# Nanobody mutants against ribosomal protein uL24

The target was the bacterial large ribosomal subunit protein uL24.

Target sequence: MAKIRKNDTVIVLSGKDKGKTGKVLTVLPRKNRAIVEGVNFVKKHQRRSRDDQKGGIVQKEATIHISDLAVFCKGCNRPTKVGFNVLTDGTKTRFCKRCNEIF

Starting nanobody, numbered sequentially along the chain: EVQLLESGGGEVQPGGSLRLSCAASGFTISDYIMSWYRQAPGKQREWVSTILVGGTTNYAESVKGRFTISRDNAKNTLYLQMSSLRAEDTAVYYCARYDVIKLADDWKVTDVWGQGTLVTVKP

Here is the predicted structure of the unmutated complex.
């Protein structure tokens, strides 16, 4: 069961974006990376079509390693450790270890 | 040295308003998650409001619609505008900064707290 899922709010732990929060747009579980809204913008050299002076630098979110992210609990309004629980019907849930709110 | 200094507390009548300030030094307040907490006599400290690095604000249900958190980055100061005050809002109000520190294969939160400012809403 993954700690970080699509639509989680997360906080960045290091690098140029440390302290920023954002919504997880995509998780790449095999690579242990995610794309987070508004985080890890990179400049991409957009290929010039017919005029090499016209291209440009565009910014888009690149992937970020999940070791650089922590889940942000909306119930505690702070970063939190994620716990895992199995309910009586076998359903697995993630919860905030600080306040026990289910994600 | 990281420090937080609250001010603006005092006595107010029910229905009144106050603006609390939290002057920050030793760091840039817009780079951190900033929060207000309060502690009434004989009670545990409770969360009131948070402003995220990106500017998103969140409120405890008990204060939603009455309190507004904001910051002035030029003055490096956090604010709590309180209105429609009630007796149950009587408490010492604290501002807090959270810093998240990456460890080798984990992370932790360190908190910095101010000394608090007393708000008294007369019965």
């Amino acid at each position: 069961m993954a700690k970080i899922r699509k639509n989680d709010t997360v906080i960045v732990l290091s690098g140029k974006d440390k302290g920023k929060t954002g919504k997880v747009l995509t998780v790449l579980p095999r690579k242990n990376r995610a794309i987070v809204e508004g985080v890890n913008f990179v400049k991409k050299h957009q290929r010039r079509s017919r005029d090499d002076q016209k291209g440009g630098i565009v910014q888009k979110e690149a992937t970020i390693h999940i070791s650089d992210l922590a889940v942000f609990c909306k119930g505690c309004n702070r970063p939190t450790k994620v716990g895992f629980n199995v309910l009586t019907d076998g359903t697995k849930t993630r919860f905030c270890k600080r306040c026990n709110e289910i994600f | 040295e990281v420090q937080l200094l609250e001010s603006g507390g005092g006595e107010v009548q029910p229905g009144g308003s106050l603006r609390l300030s939290c002057a920050a030094s030793g760091f840039t307040i817009s780079d951190y998650i900033m929060s207000w907490y309060r502690q009434a006599p004989g009670k545990q400290r409770e969360w009131v409001s948070t402003i995220l690095v990106g500017g998103t604000t969140n409120y405890a249900e008990s204060v939603k619609g009455r309190f507004t958190i904001s910051r002035d980055n030029a003055k490096n100061t956090l604010y709590l505008q309180m209105s429609s005050l009630r007796a149950e809002d009587t408490a010492v109000y604290y501002c807090a900064r959270y810093d998240v520190i990456k460890l080798a294969d984990d992370w932790k939160v360190t908190d910095v707290w101010g000394q608090g400012t007393l708000v008294t809403v007369k019965p």

Every structure and binding effect described here was predicted by computation, not measured.

Mutant 1. Tyr98Asp/Asp106Ser changed two residues in the binder's CDR3 loop. Tyr98 had rested against target Arg78, and Asp106 had formed a salt bridge with target Lys81. The variant was expected to show far weaker binding than the starting design, which remained the incumbent. No reliable pose emerged, so there were no new contacts to read. Losing both a packing surface and a charge pair may have been too much.

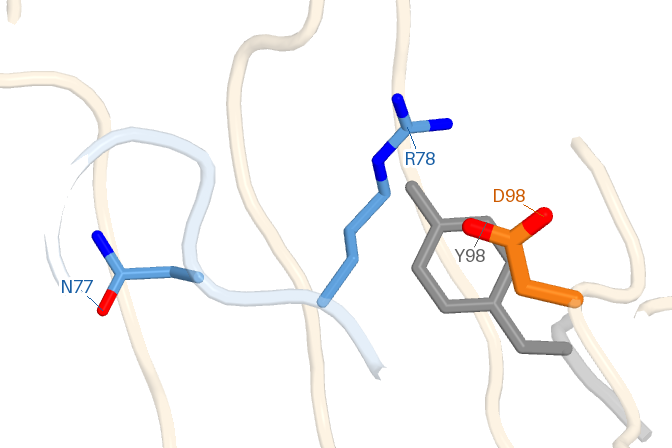
Tyr98Asp near target Asn77 and Arg78, with the old side chain gray, the new one orange and target residues blue. Dashes in these pictures mark polar contacts in a single prediction; the description keeps to bonds found in a majority of the models.

Mutant 2. Tyr98Ser/Lys102Gly removed the ring beside target Arg78 and a lysine that had touched target Leu13 and Ser67 and paired with Asp68. Predicted affinity fell sharply relative to the incumbent. Again the binder could not be placed with confidence. Both mutants so far had put a small polar residue at binder position 98, which suggested a need for hydrophobic bulk there, although neither isolated that swap.

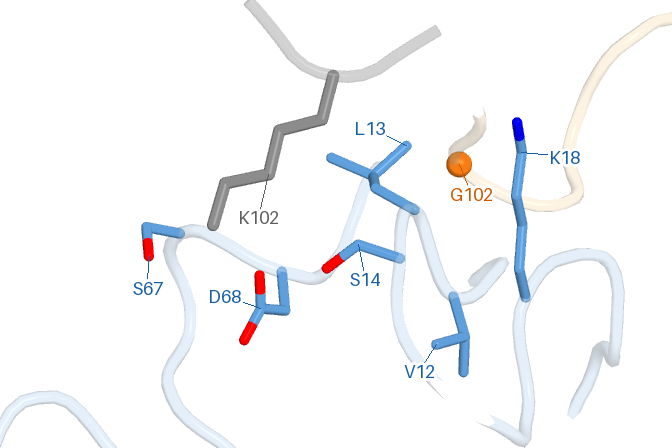
Lys102Gly, laid onto the earlier design's pose, near target Leu13, Ser67 and Asp68.

Mutant 3. Tyr98Leu/Lys108Glu replaced the same ring at target Arg78 and reversed the charge of a binder residue with no steady target contact. What the pair produced in the model was much tighter binding, and it became the incumbent. Leu98 lay against both Arg78 and Pro79 of the target, while Glu108 made no lasting contact. Leucine probably fitted the nonpolar proline ring better, but the charge reversal could also have helped at a distance against this lysine-rich target.

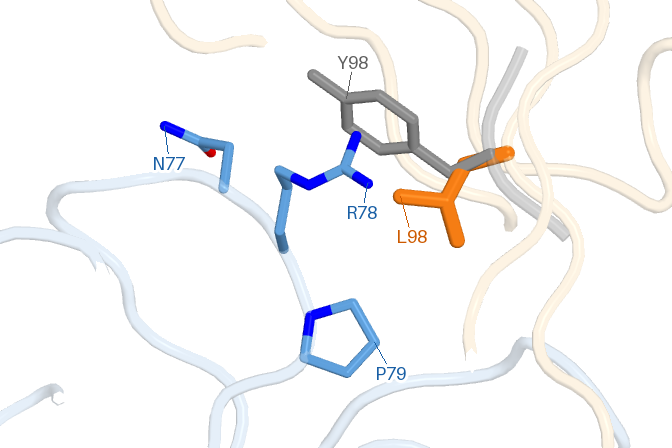
Tyr98Leu beside target Asn77, Arg78 and Pro79.

Mutant 4. Val53Asn/Lys102Leu changed a CDR2 valine that had touched target Gly19 and Lys20, and the lysine paired with target Asp68. The variant was predicted to bind more weakly than the incumbent and was dropped. Asn53 hydrogen-bonded to the backbone of target Gly19 and to both backbone and side chain of Thr21. Leu102 touched target Leu13 and Ser14, without a salt bridge. The new hydrogen bonds perhaps could not repay the lost charge pair and the cost of stripping water from asparagine.

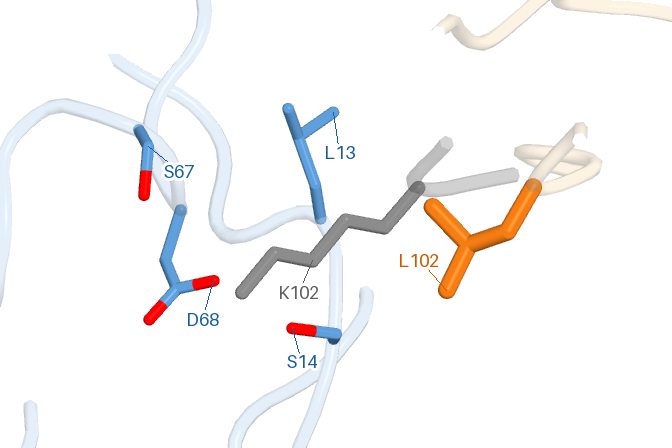
Lys102Leu among target Leu13, Ser14, Ser67 and Asp68.

Mutant 5. Trp107Phe/Val109Trp shrank one CDR3 side chain and enlarged another. Trp107 had sat among target Leu13, Ala70, Pro79, Thr80 and Lys81, with a backbone hydrogen bond to Lys81, and Val109 had touched Pro79. Computed affinity decreased, so the incumbent stayed. Phe107 kept the same neighbours but not the hydrogen bond. Trp109 reached target Arg78, Pro79 and Arg98 and bonded to the Pro79 backbone. These added contacts did not account for the decline, though the bulky ring may have displaced the loop.

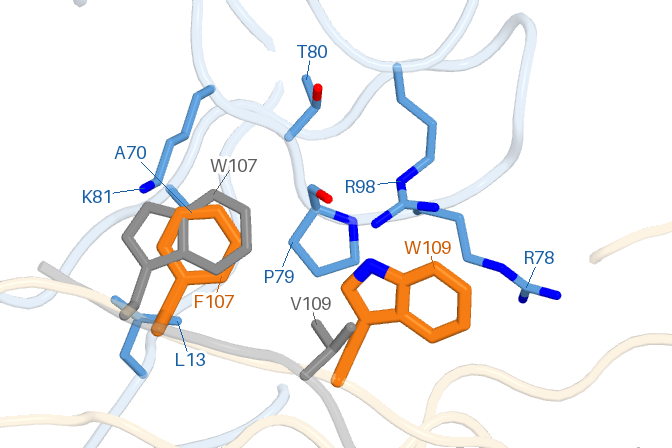
Trp107Phe/Val109Trp with target Leu13, Ala70, Arg78 to Lys81, and Arg98.

Mutant 6. Leu52Phe/Val100Ile enlarged two hydrophobic binder residues. Leu52 in CDR2 had touched target Phe72, while Val100 in CDR3 had touched target Leu13 and made a backbone hydrogen bond to Lys18. The predicted result was tighter binding, and both swaps were carried forward. Phe52 spanned target Ile11, Thr21 and Phe72, and Ile100 added packing against Lys18. Binder Val53 gained a backbone hydrogen bond with target Gly19, although binder Asn58 let go of target Asn77. Fuller coverage of the target's strands was the likely benefit.

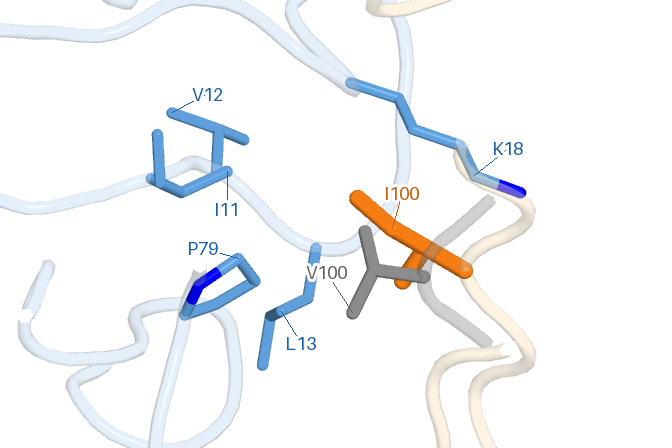
Val100Ile near target Ile11, Leu13, Lys18 and Pro79.

Mutant 7. Phe52Leu/Ile100Asp withdrew the ring from target Ile11, Thr21 and Phe72 and put an acid where isoleucine had met target Leu13 and Lys18. The variant was expected to bind far more weakly than the incumbent and was discarded. It had no dependable pose. Since it differed from mutant 3 only at position 100, aspartate was the likely cause, presumably because a charge sat poorly against target Leu13.

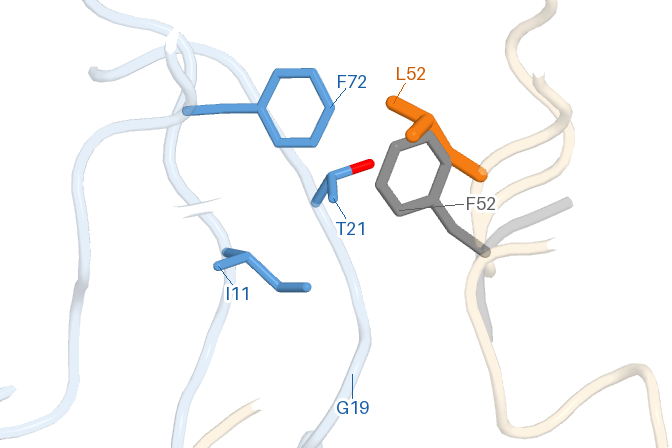
Phe52Leu facing target Ile11, Gly19, Thr21 and Phe72.

Mutant 8. Phe52Thr/Asp111Trp replaced that same ring and the CDR3 aspartate that had formed a salt bridge with target Arg78. Modelled affinity dropped far below that of the incumbent. Thr52 only grazed target Gly19 and Thr21, Trp111 hardly met Arg78, and binder Val53 lost its backbone bond to Gly19. Threonine was probably too small to cover the strands, and tryptophan offered the arginine no opposite charge.

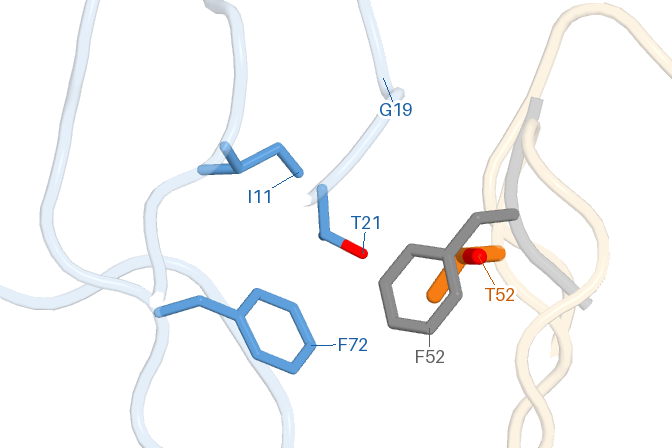
Phe52Thr beside target Ile11, Gly19, Thr21 and Phe72.

Mutant 9. Phe52Pro/Trp107Phe altered the aromatic residue on target Ile11, Thr21 and Phe72 and the one between target Leu13 and Lys81. What it produced was weaker predicted binding, leaving the incumbent in place. Pro52 reached only Thr21, whereas Phe107 retained the tryptophan's contacts, including the backbone hydrogen bond. Reduced coverage at position 52 therefore seemed the likelier cost.

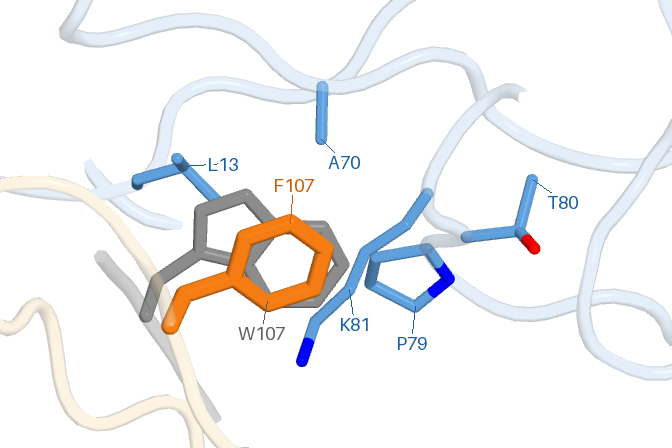
Trp107Phe among target Leu13, Ala70, Pro79, Thr80 and Lys81.

Mutant 10. Leu98Gln/Ile100Val changed the leucine on target Pro79 and trimmed the isoleucine on target Leu13 and Lys18. The variant was predicted to show weaker binding than the incumbent and was not kept. Gln98 found no steady partner, and Val100 kept its backbone bond to Lys18 but stopped packing against it. Binder Lys102 also lost its salt bridge to target Asp68. A polar amide was plausibly a poor match for the proline ring.

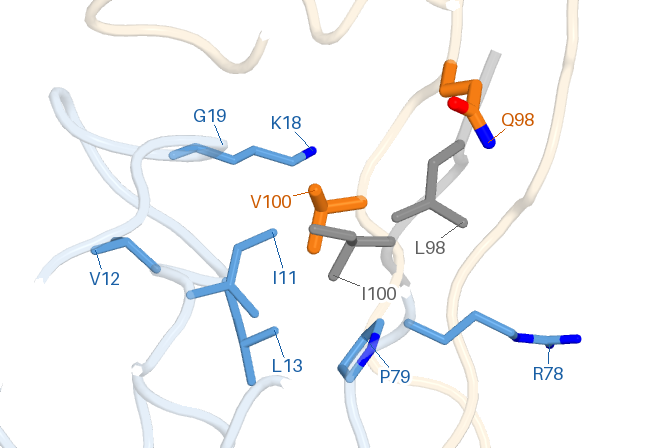
Leu98Gln/Ile100Val near target Leu13, Lys18, Arg78 and Pro79.

Mutant 11. Phe52Ser/Asp111Gln took the ring off target Ile11, Thr21 and Phe72 and neutralized the partner of target Arg78. Computed affinity decreased greatly relative to the incumbent. Ser52 made only glancing contact with target Gly19 and Thr21, as did Gln111 with Arg78. As in mutant 8, hydrophobic cover and a salt bridge vanished together, so their shares of the loss could not be separated.

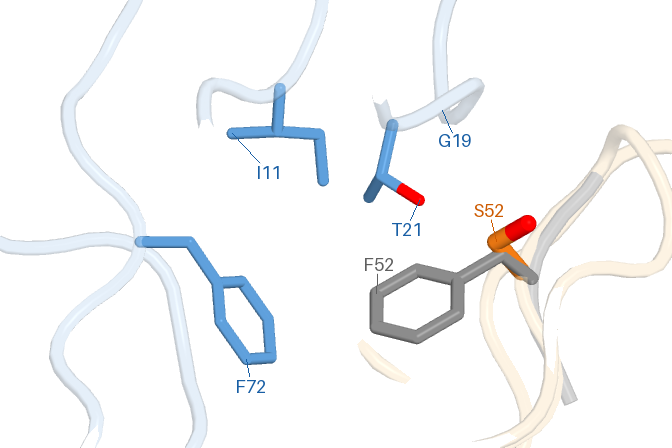
Phe52Ser opposite target Ile11, Gly19, Thr21 and Phe72.

Mutant 12. Phe52Pro/Val53Pro put consecutive prolines in CDR2. Phe52 had covered the patch around target Phe72, and Val53 had run along target Lys18, Gly19 and Lys20, bonding backbone to backbone with Gly19. What the swaps gave in the model was far weaker binding than the incumbent's. Pro52 scarcely reached target Thr21, and Pro53 touched only Gly19. Proline has no backbone NH to donate and restricts loop shape, either of which could explain the missing hydrogen bond.

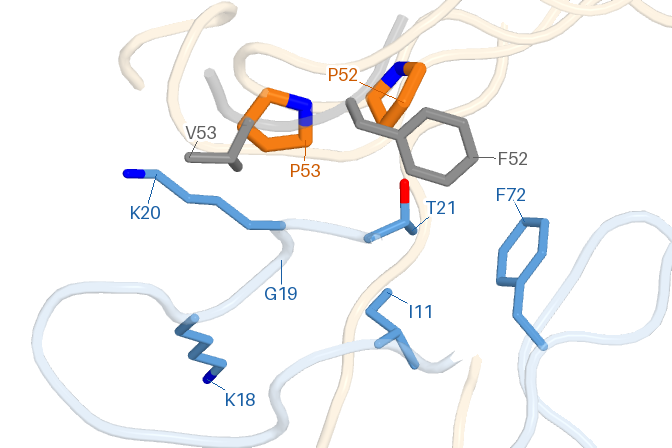
Phe52Pro/Val53Pro with target Ile11, Lys18 to Thr21, and Phe72.

Mutant 13. Leu98Phe/Trp107Phe replaced the leucine on target Pro79 and the tryptophan that had touched Pro79, Leu13, Ala70, Thr80 and Lys81. The variant was expected to bind more weakly, and the incumbent stayed. Phe98 leaned on target Arg78 instead of Pro79, much as the original tyrosine had. Phe107 kept its packing but lost the backbone hydrogen bond. An aromatic ring seemed to fit position 98 less well than leucine.

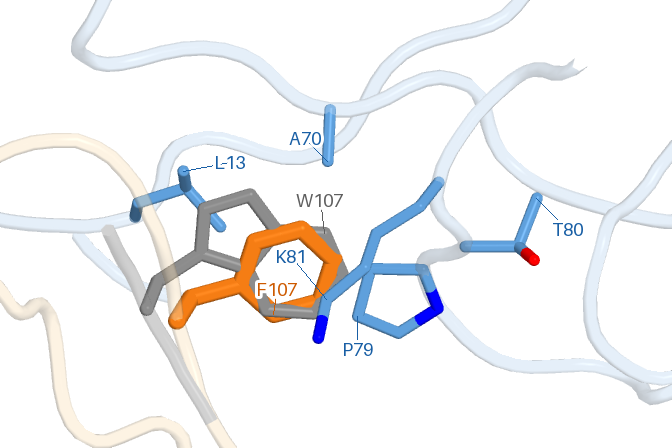
Trp107Phe beside target Leu13, Ala70 and Pro79 to Lys81.

Mutant 14. Ile100Val/Trp107Phe shrank two binder residues that had both touched target Leu13, one on the Lys18 side and the other toward Lys81. Predicted affinity roughly matched that of the incumbent, which was retained. Val100 touched target Leu13, Lys18 and Pro79, and Phe107 filled its usual site without the backbone bond. Both smaller hydrophobic residues appeared tolerable, which pointed to their partner swaps as the main costs in mutants 5, 9, 10 and 13.

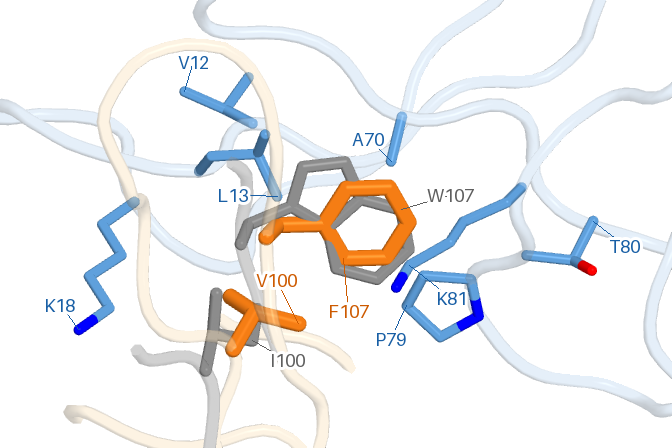
Ile100Val/Trp107Phe around target Leu13, Lys18, Ala70, Pro79 and Lys81.

Mutant 15. Asp31Thr/Trp107Phe changed a CDR1 residue with no steady target contact, along with the tryptophan lying across target Leu13, Ala70 and Pro79 to Lys81. What this produced was essentially unaltered predicted binding, and the incumbent was kept. Thr31 stayed out of the interface, while Phe107 preserved both the packing and the backbone bond. A single aromatic ring was apparently enough for this site.

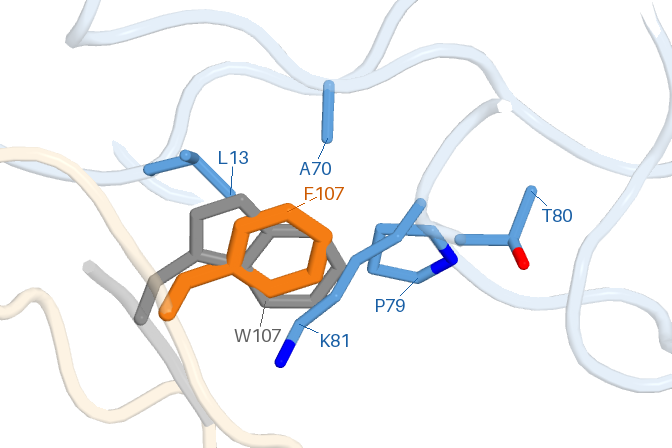
Trp107Phe against target Leu13, Ala70, Pro79, Thr80 and Lys81.

Mutant 16. Leu98Ile/Asp111Gly reshaped the side chain on target Pro79 and removed the one paired with target Arg78. The variant was predicted to show far weaker binding than the incumbent. Neither new residue held a steady contact, and binder Ile33 and Ile100 lost their packing on target Ile11 and Lys18, respectively. The missing salt bridge probably mattered, and isoleucine, which branches closer to the backbone, may not have reached Pro79 as leucine did.

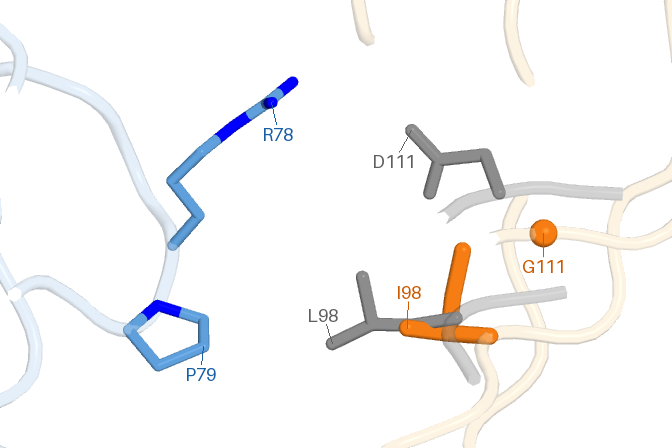
Leu98Ile/Asp111Gly next to target Arg78 and Pro79.

The best design overall was mutant 6, which carried Leu52Phe/Tyr98Leu/Val100Ile/Lys108Glu. It had a confidently modelled interface and was predicted to bind far more tightly than the starting nanobody.

Final sequence: EVQLLESGGGEVQPGGSLRLSCAASGFTISDYIMSWYRQAPGKQREWVSTIFVGGTTNYAESVKGRFTISRDNAKNTLYLQMSSLRAEDTAVYYCARLDIIKLADDWEVTDVWGQGTLVTVKP

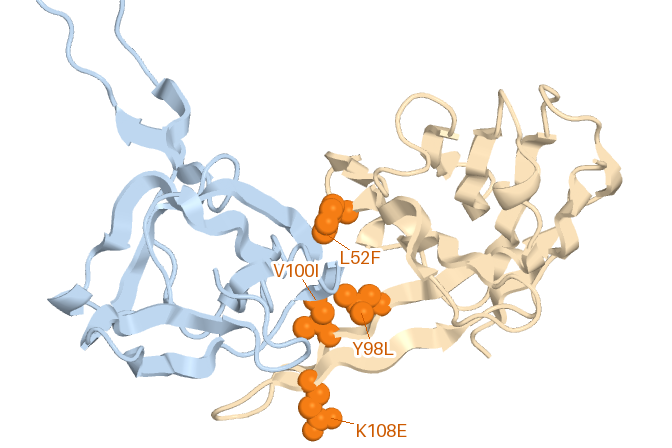
The whole final complex, with the target pale blue, the binder pale orange and the side chains that differ from the start as orange spheres.

Against uL24, the predictions favored well-fitted hydrophobic side chains flanked by charge pairs. In the binder's CDR2, that meant phenylalanine at 52 over target Ile11, Thr21 and Phe72, and valine at 53 with its backbone free to bond to target Gly19. In CDR3, it meant leucine at 98 against target Pro79, isoleucine or valine at 100 against target Leu13, and tryptophan or phenylalanine at 107 among Leu13, Ala70 and Pro79. Around these, binder Lys102, Asp106 and Asp111 paired with target Asp68, Lys81 and Arg78, respectively.

The predictions disfavored small residues at binder position 52, proline at 52 or 53, polar, aromatic or beta-branched residues at 98, aspartate at 100, tryptophan at 109, and removal of any of those salt bridges. Because swaps came in pairs, most of these preferences remained inferences. The most consistent were to keep the ring at 52, the leucine at 98 and the acid at 111.